# Design review: a nanobody against a Flavobacterium TonB C-terminal domain-containing protein

The target is a TonB C-terminal domain-containing protein from Flavobacterium.

Target sequence: MKTIKVLFFMLFSMLGFAQNVEPAASPNTDDNSIYNTSGIEVKPEFPGGLNEFYKYIGKNYKTPNVKGLKGKVFVTFVIEKDGSLSDIKVIRDIGLGTGEEAIRVLKECPKWIPGEQNGQKVRVMYALPISIQLP

Starting nanobody (VHH), numbered sequentially along the chain: QVQLQESGGGLVQAGGSLRLSCAASGSLTNNDIPTWYRQAPGKQREWVATMLNGDLIEYASSVEGRFTLSRDNAKNTVYLQMNSLKPEDTAVYYCNLFKNREDYWGQGTQVTVSS

Structure prediction before any mutation:
């Protein structure tokens, strides 16, 4: 009867290398948390403010040539810690390539000023409405 | 993984009001995007209202000024207050939630507006 050996083996197994240890993520890739725009201390911002962002969209967004086309395209994306836009997803479009065009324009977007929480830059989700109203 | 349950539909006379509820089985956060759609018999599904960024609400022009979208995150519930109802608002109303890059749908609730 070797109860001491069983006890050491169980303590060693409770500290087991394969069960409870994961390699630390690289510092460059380890923060997957995504904040929302409400409740964050410093909101992410397009250089020159939101009006400049809408001017960028208006200048670069190509609408289909369809008389009287009217509707709204909703797109989400992540503003990364370096201000780049990622994870761009169309959640509503009105067809005719309007969603794909939103993706193109956002992929070409200048870097934003990232959001901050607790003195640190954070990833923030943003949802953008694009209104289309052609005569 | 998320289940949505609509309620609050029914029969109402023109000019009346109804409040639709959409209860989510999981936590509702400001990054989640709730949307109401409706579908009248023989018609395609029509977008009604969407809440973006937790506080920016977009409405279809046919309902703006009459419908109000809101939510209560503590109850994991989204609401559509429908005032000044018209016979044209008769439809099955569907709750949608865009969460974690996936769409979740409720089963719908019937709204019938009599003249």
């Amino acid at each position: 009867m070797k109860t001491i050996k069983v006890l050491f083996f169980m303590l060693f197994s409770m500290l087991g290398f394969a069960q409870n240890v994961e390699p630390a993520a690289s510092p460059n890739t380890d923060d997957n948390s995504i904040y929302n725009t409400s409740g964050i201390e410093v909101k992410p911002e397009f250089p020159g403010g939101l009006n400049e962002f809408y001017k960028y969209i208006g200048k670069n967004y190509k609408t289909p040539n369809v008389k009287g086309l009217k509707g709204k395209v909703f797109v989400t994306f992540v503003i990364e810690k370096d201000g780049s836009l990622s994870d761009i997803k169309v959640i509503r479009d009105i067809g005719l390539g309007t969603g794909e065009e939103a993706i193109r324009v956002l992929k070409e977007c200048p870097k934003w000023i990232p959001g901050e929480q607790n003195g640190q830059k954070v990833r923030v989700m943003y949802a953008l409405p694009i209104s289309i109203q052609l005569p | 993984q998320v289940q949505l349950q609509e309620s609050g539909g029914g029969l109402v006379q023109a000019g009346g009001s109804l409040r639709l509820s959409c209860a989510a089985s999981g936590s509702l956060t400001n990054n989640d995007i709730p949307t109401w759609y409706r579908q009248a018999p023989g018609k395609q599904r029509e977008w009604v209202a969407t809440m973006l960024n937790g506080d920016l609400i977009e409405y279809a022009s046919s309902v703006e000024g009459r419908f109000t979208l809101s939510r209560d995150n503590a109850k994991n519930t989204v609401y559509l207050q429908m005032n000044s109802l018209k016979p044209e608002d008769t439809a099955v109303y569907y709750c949608n939630l865009f969460k974690n890059r996936e769409d979740y749908w409720g089963q719908g609730t019937q709204v019938t507006v009599s003249s």

All structures and binding outcomes described here are computed predictions, and none has been measured.

## Round 1: Asn53 to Tyr and Tyr59 to Ser

Changing Asn53 to Tyr and Tyr59 to Ser, both in the binder's CDR2, is predicted to weaken binding greatly compared with the starting design. Asn53 rests against target Ala127 and hydrogen-bonds to its backbone, while binder Tyr59 only grazes target Lys72. The variant cannot be placed reliably on the target. Swapping a compact amide for a ring beside the target's strand is the likelier cause, though the paired substitutions leave this open.

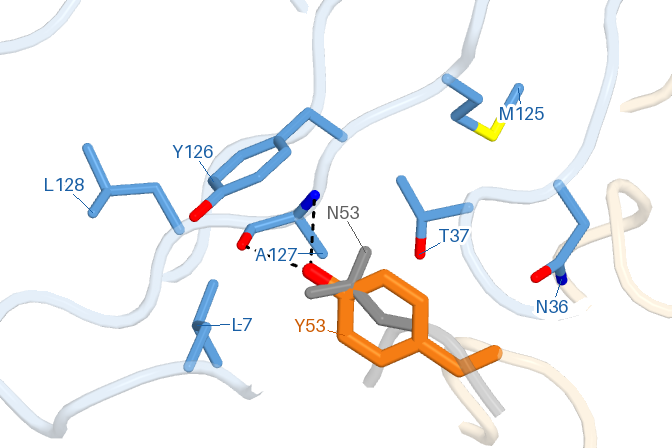
Binder Asn53 to Tyr, with the old side chain in gray, the new one in orange, and target residues including Asn36, Thr37 and Ala127 in blue. In every panel, a dashed line is a polar contact in that particular model; the text goes by what most predictions agree on, which may be fewer bonds.

## Round 2: Asn53 to Phe

With binder Asn53 to Phe as the only substitution, the design ranks far lower than the start and has no dependable bound arrangement. A phenyl ring cannot reproduce the amide's hydrogen bond to the backbone of target Ala127, and it needs more room. An aromatic residue here is enough to do the damage, so it could also account for round 1.

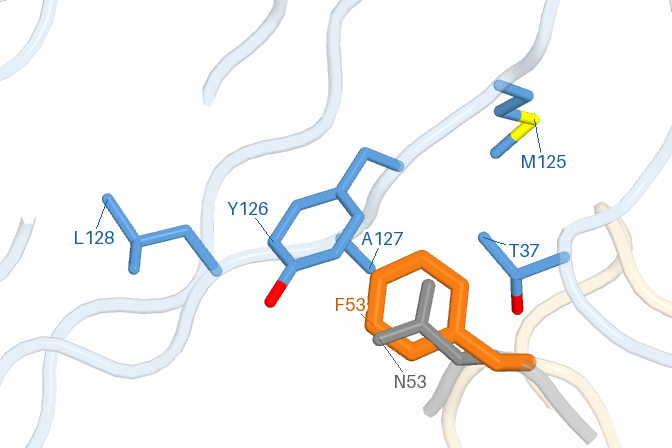
Binder Asn53 to Phe, laid onto the earlier design's pose, beside target Thr37 and Met125 through Leu128.

## Round 3: Thr29 to Ser and Asn53 to Arg

Thr29 to Ser in CDR1, combined with Asn53 to Arg in CDR2, is expected to reduce affinity. Binder position 29 has no lasting target contact in either form. Arg53 keeps the hydrogen bond to the backbone of target Ala127 but gives up the close packing, and binder Asn30 loses its hydrogen bond to target Ser38. A flexible polar side chain seems easier to accommodate at position 53 than a ring, but the start remains the running best.

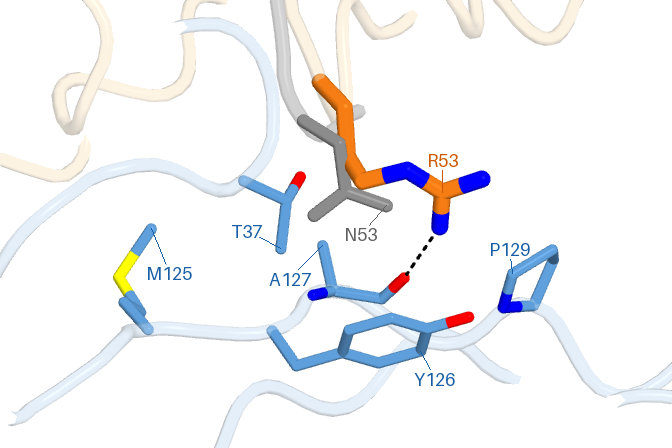
Binder Asn53 to Arg, with target Thr37, Met125, Tyr126, Ala127 and Pro129.

## Round 4: Leu52 to Thr

When Leu52 in CDR2 changes to Thr, computed binding goes down sharply. The leucine lies against target Phe74, Ala127 and Pro129, a nonpolar patch on the strands, and the threonine variant finds no convincing position on the target. Threonine is shorter, branches close to the backbone and carries a hydroxyl, so it probably covers this patch poorly.

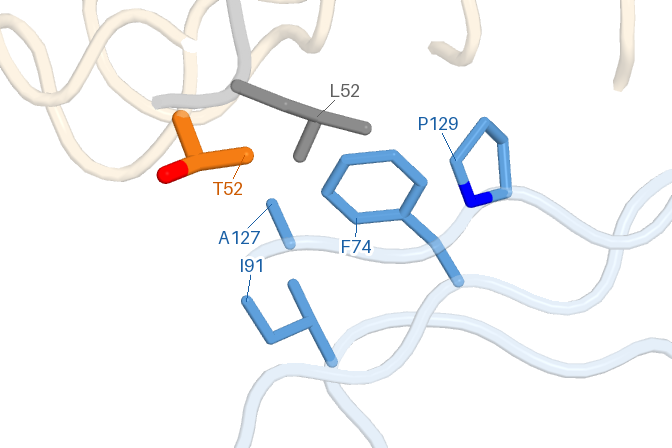
Binder Leu52 to Thr, with target Phe74, Ile91, Ala127 and Pro129.

## Round 5: Leu52 to Asp and Phe98 to Glu

Leu52 to Asp in CDR2 and Phe98 to Glu in CDR3 are together expected to hurt badly. In the running best, Leu52 covers the patch around target Phe74, and binder Phe98 leans on target Lys89 and Ile91. No trustworthy complex emerges for the variant. Burying carboxylates against nonpolar surface means stripping away their water, a cost that the nearby lysine apparently cannot repay. The share of each substitution is unresolved.

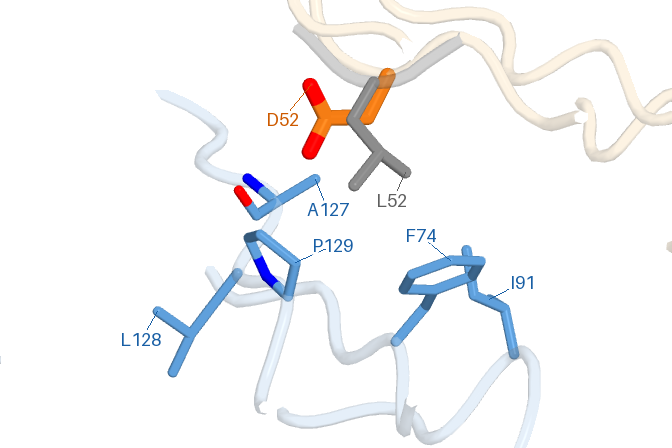
Binder Leu52 to Asp, laid onto the earlier design's pose, with target Phe74, Ile91 and Ala127 through Pro129.

## Round 6: Gly54 to Phe and Asn100 to Arg

Replacing Gly54 with Phe in CDR2 and Asn100 with Arg in CDR3 is predicted to strengthen binding. Neither original residue holds a steady contact. Afterward, Phe54 just brushes target Ser38, and binder Arg100 still has no regular partner.

The binder shifts, its Asn53 leaving target Ala127 and its Asn30 losing the hydrogen bond to target Ser38, so those interactions appear dispensable. The contacts do not explain the gain, and both substitutions pass into the new running best.

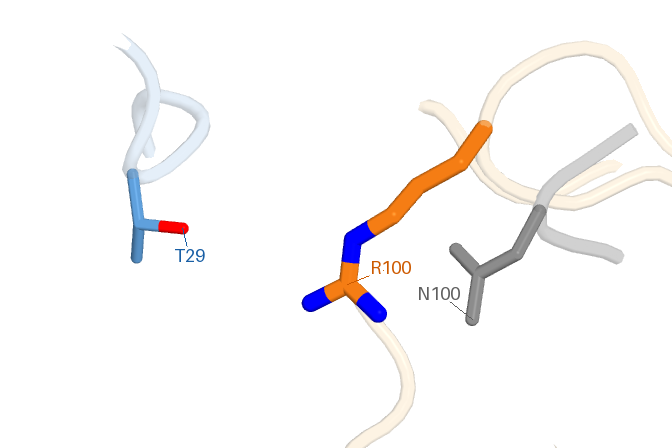
Binder Asn100 to Arg, shown with the target's Thr29.

## Round 7: Asn30 to Ser and Glu58 to Asp

A variant carrying Asn30 to Ser in CDR1 and Glu58 to Asp in CDR2 ranks far lower than the running best. Asn30 sits against target Asn36 and makes a backbone hydrogen bond to it. Binder Glu58 forms a salt bridge with target Lys72 and also lies along target Phe74 and Pro129. With both shortened, the binder's placement becomes uncertain. Aspartate preserves the charge, so lost reach is a plausible cause, although the serine may contribute.

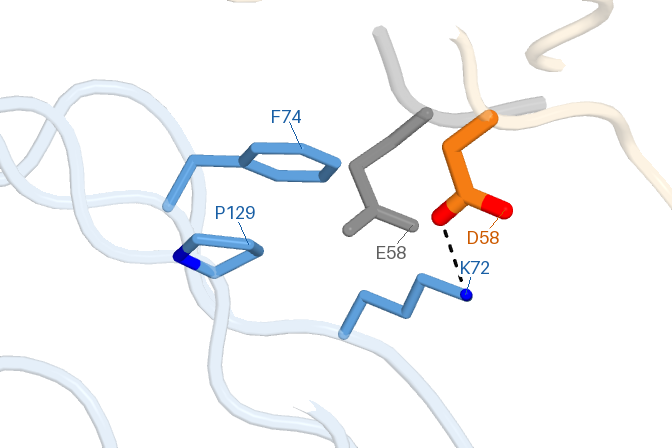
Binder Glu58 to Asp, with target Lys72, Phe74 and Pro129.

## Round 8: Leu52 to Tyr and Asn53 to Arg

The neighboring CDR2 substitutions Leu52 to Tyr and Asn53 to Arg are expected to reduce affinity severely. In the running best, Leu52 still meets target Phe74, Ala127 and Pro129, while binder Asn53 now hydrogen-bonds to target Thr37. The variant gives no reliable set of contacts. Tyrosine may be too bulky for the space leucine fills, but arginine also features in the setback of round 3, so either could be responsible.

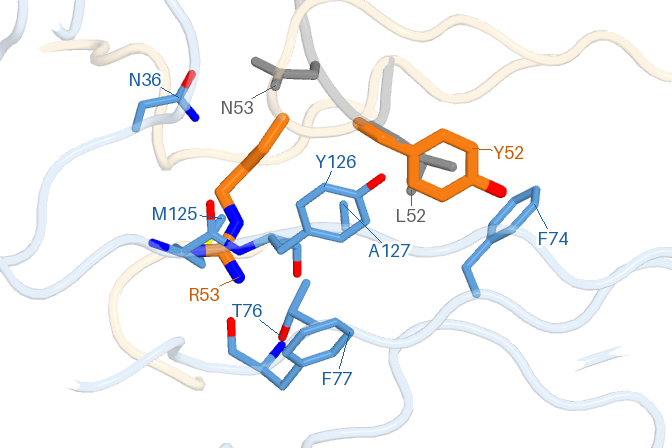
Binder Leu52 to Tyr and Asn53 to Arg, laid onto the earlier design's pose, with target residues including Asn36, Phe74, Met125 and Ala127.

## Round 9: Thr50 to Met

After Thr50 to Met in CDR2, computed binding goes down. Both side chains contact target Phe74, but with methionine the binder moves, and its Asn53 regains its packing and backbone hydrogen bond at target Ala127. The longer side chain probably nudges the binder out of a better fit. Extra hydrophobic bulk is no guarantee of improvement, even next to an aromatic ring.

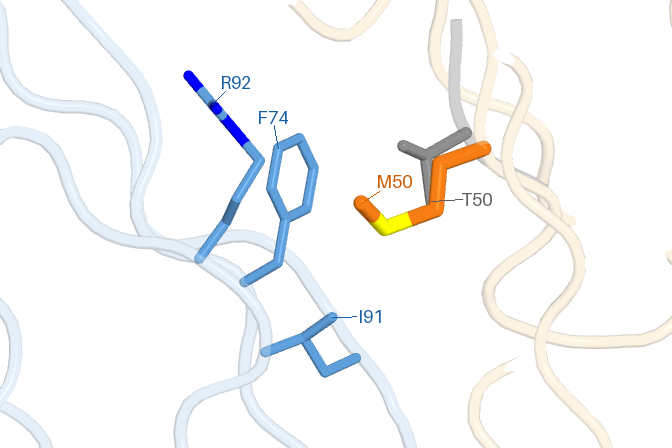
Binder Thr50 to Met, with target Phe74, Ile91 and Arg92.

## Round 10: Asn30 to Ser and Phe54 to Asp

Taking Asn30 to Ser in CDR1 and Phe54 to Asp in CDR2 is expected to hurt. Ser30 stays against target Asn36 without the backbone hydrogen bond, and binder Asn31 also loses its hydrogen bond to that residue as the pose changes. Binder Asp54 gains a hydrogen bond to target Ser38. That bond apparently fails to offset the looser hold on target Asn36, the missing ring, or both.

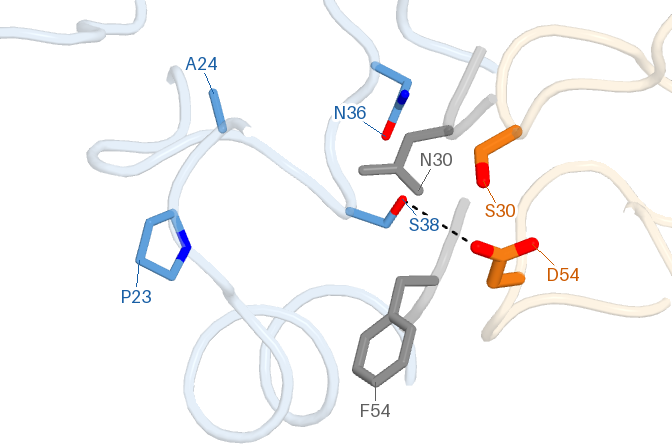
Binder Asn30 to Ser and Phe54 to Asp, with target Pro23, Ala24, Asn36 and Ser38.

## Round 11: Lys99 to His

Lys99 to His, alone in CDR3, is expected to enhance affinity, and it joins the running best. Neither side chain engages the target consistently, and the differences appear elsewhere. Binder Thr29 gains a hydrogen bond to target Asp30, and binder Phe54 settles against target Ser38. Binder Asp32 also approaches target Asp30, normally an unfavorable pairing of like charges. The benefit is presumably indirect, perhaps through the way the loops are held.

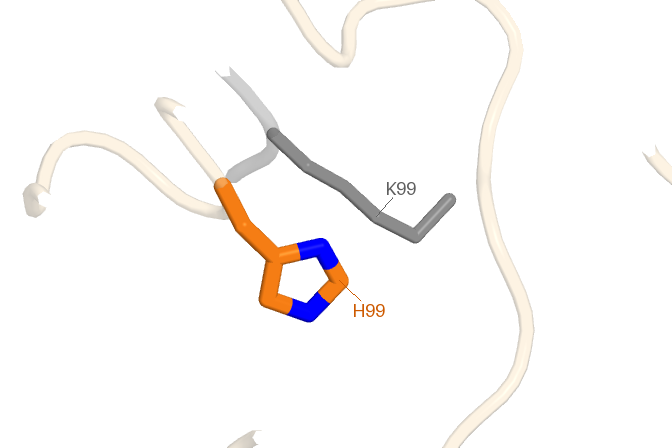
Binder Lys99 to His, with no target residue near enough to be drawn.

## Round 12: Phe54 to Tyr and Leu56 to Val

In CDR2, Phe54 to Tyr with Leu56 to Val is predicted to weaken binding substantially. Where the phenylalanine rests on target Ser38, tyrosine only skims target Asn36 and Ser38. Valine loses the leucine's light touch on target Ala127, Leu128 and Pro129.

The binder repositions, so that its Asn53 trades target Thr37 for Ala127, and its Thr29 and Asp32 move away from target Asp30. As in round 9, a return to target Ala127 accompanies a lower rank. The added hydroxyl, the shorter side chain or both could drive the shift.

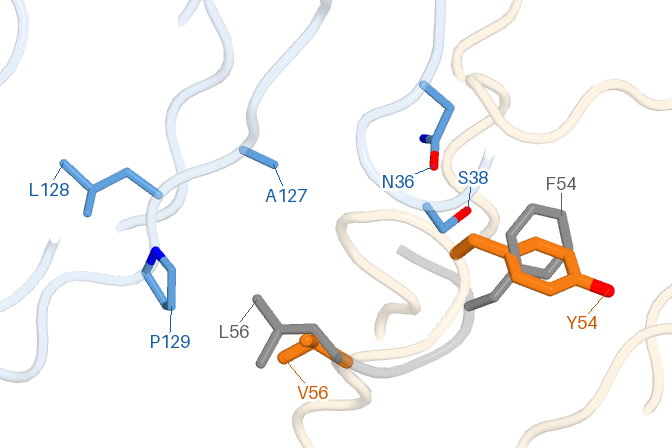
Binder Phe54 to Tyr and Leu56 to Val, with target Asn36, Ser38 and Ala127 through Pro129.

## Round 13: Glu58 to Arg and Phe98 to Ile

With Glu58 to Arg in CDR2 and Phe98 to Ile in CDR3, computed binding goes down steeply, and no credible binding mode remains. Arginine replaces the salt bridge to target Lys72 with a likely repulsion. Isoleucine stays hydrophobic but lacks the broad ring that spans target Thr76, Lys89 and Ile91. Either loss could be serious, and this pairing cannot tell them apart.

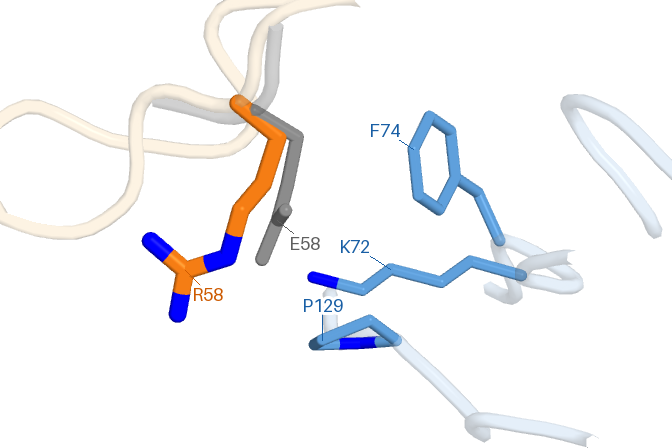
Binder Glu58 to Arg, laid onto the earlier design's pose, with target Lys72, Phe74 and Pro129.

## Round 14: Leu56 to Ala

Trimming Leu56 to Ala in CDR2 gives a design that ranks much lower and cannot be positioned with confidence. The leucine makes only glancing contact with target Ala127, Leu128 and Pro129, too little to explain so large an effect. It may shield the edge of the nonpolar patch or support the shape of CDR2. Either role would also fit the result with valine in round 12.

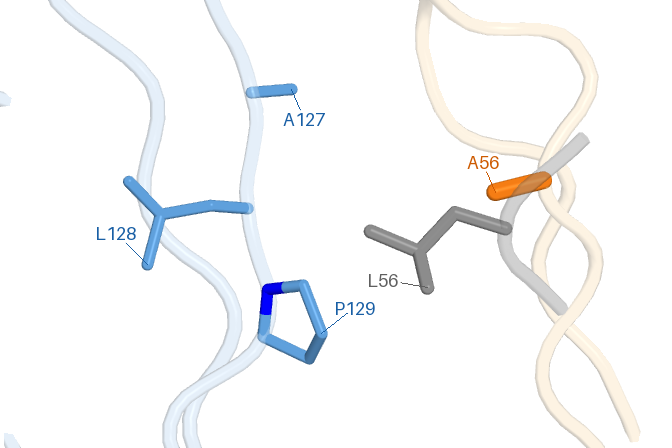
Binder Leu56 to Ala, with target Ala127, Leu128 and Pro129.

## Round 15: Arg101 to Asn and Asp103 to Lys

The CDR3 pair Arg101 to Asn and Asp103 to Lys is expected to help, and both are carried forward. The arginine forms a salt bridge with target Asp87 and a hydrogen bond to its backbone, whereas asparagine lies against target Lys89. At binder position 103, aspartate has no stable contact, but lysine reaches target Ile91, resting on it and hydrogen-bonding to its backbone.

The pose adjusts, taking binder Phe54 off target Ser38 and binder Thr29 and Asp32 away from target Asp30. The new strand contacts and the relief of that acidic pairing may outweigh the lost salt bridge, but neither substitution can be credited alone.

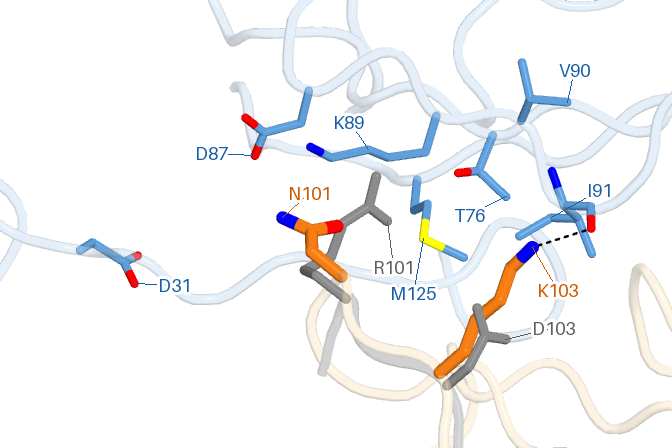
Binder Arg101 to Asn and Asp103 to Lys, with target residues including Asp87, Lys89, Val90 and Ile91.

## Round 16: Leu52 to Asp

On its own, Leu52 to Asp in CDR2 is predicted to weaken binding drastically. In the running best, the leucine nestles among target Phe74, Ala127, Leu128 and Pro129, while the aspartate variant has no well-defined complex. A short, charged group probably cannot be buried on this surface. Together with the threonine and tyrosine variants, this suggests a need for both nonpolar character and a size close to leucine's.

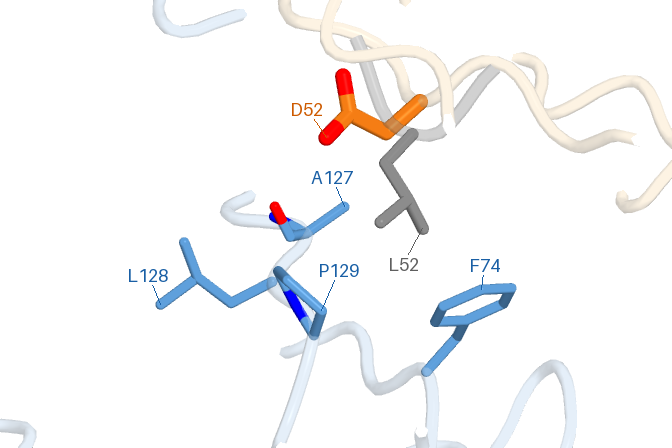
Binder Leu52 to Asp, laid onto the earlier design's pose, with target Phe74, Ala127, Leu128 and Pro129.

## Round 17: Ile33 to Ser

Ile33 to Ser in CDR1 is expected to reduce affinity by a wide margin. Isoleucine bridges target Ile91 and Met125, while serine reaches only Ile91. Nearby contacts also rearrange: binder Asn30 lets go of target Asn36, and binder Asn31 loses its hydrogen bond to the backbone of target Ile34. Asn31 instead leans on that residue and hydrogen-bonds to target Asp87 and Lys89. The isoleucine probably supplies hydrophobic contact and keeps CDR1 aligned, and the new polar contacts do not compensate.

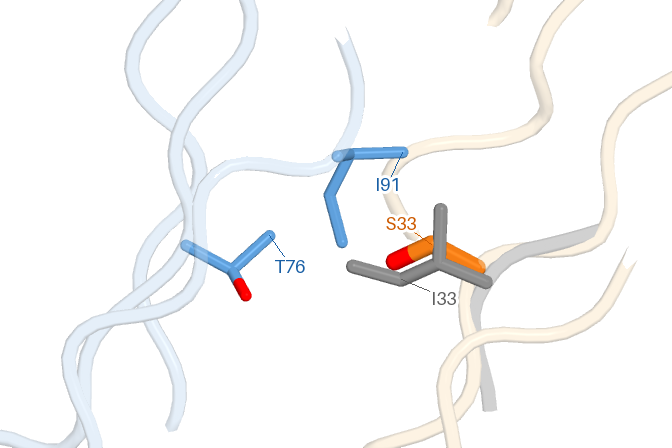
Binder Ile33 to Ser, with the old binder laid onto the new pose, beside target Thr76 and Ile91.

## The best design and what the predictions favor

The best design overall comes from round 15 and ranks far higher than the start, with a confidently modelled interface. It carries Gly54 to Phe, Lys99 to His, Asn100 to Arg, Arg101 to Asn and Asp103 to Lys.

Final sequence: QVQLQESGGGLVQAGGSLRLSCAASGSLTNNDIPTWYRQAPGKQREWVATMLNFDLIEYASSVEGRFTLSRDNAKNTVYLQMNSLKPEDTAVYYCNLFHRNEKYWGQGTQVTVSS

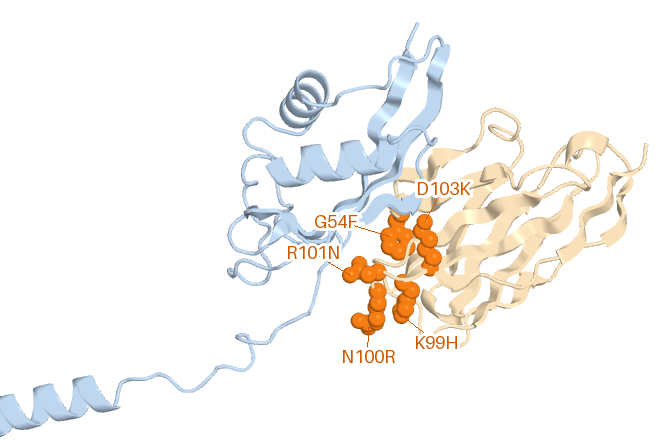
The whole final complex, with the target in pale blue, the binder in pale orange and the side chains that differ from the start as orange spheres.

The predictions favor well-fitted nonpolar side chains against the target's strands. Single substitutions make the clearest case for keeping binder Leu52 on target Phe74 and Ala127 through Pro129, binder Leu56 beside that patch, and binder Ile33 across target Ile91 and Met125. Binder Thr50 suits target Phe74 better than the longer methionine does. Framework Trp47 also contacts target Phe74 and Arg92, though it is never varied.

Around this core, the models favor a long acidic side chain at binder position 58 for target Lys72, and an aromatic ring at binder position 98 over target Lys89 and Ile91, although both conclusions rest on paired substitutions. Compact amides at binder positions 30, 31 and 53 suit the target loop from Ile34 to Thr37. The most room for change appears in CDR3 from position 99 onward, where Asn101 and Lys103 meet target Lys89 and Ile91 and His99 seems to act indirectly.

The predictions argue against polar or charged replacements for binder Leu52, serine at 33, aromatic rings at 53 and a shorter side chain at 56. Less directly, they also disfavor shortening binder Glu58 or reversing its charge. They favor preserving the hydrophobic fit over pursuing an individual hydrogen bond, since several variants gain such a bond and still rank lower.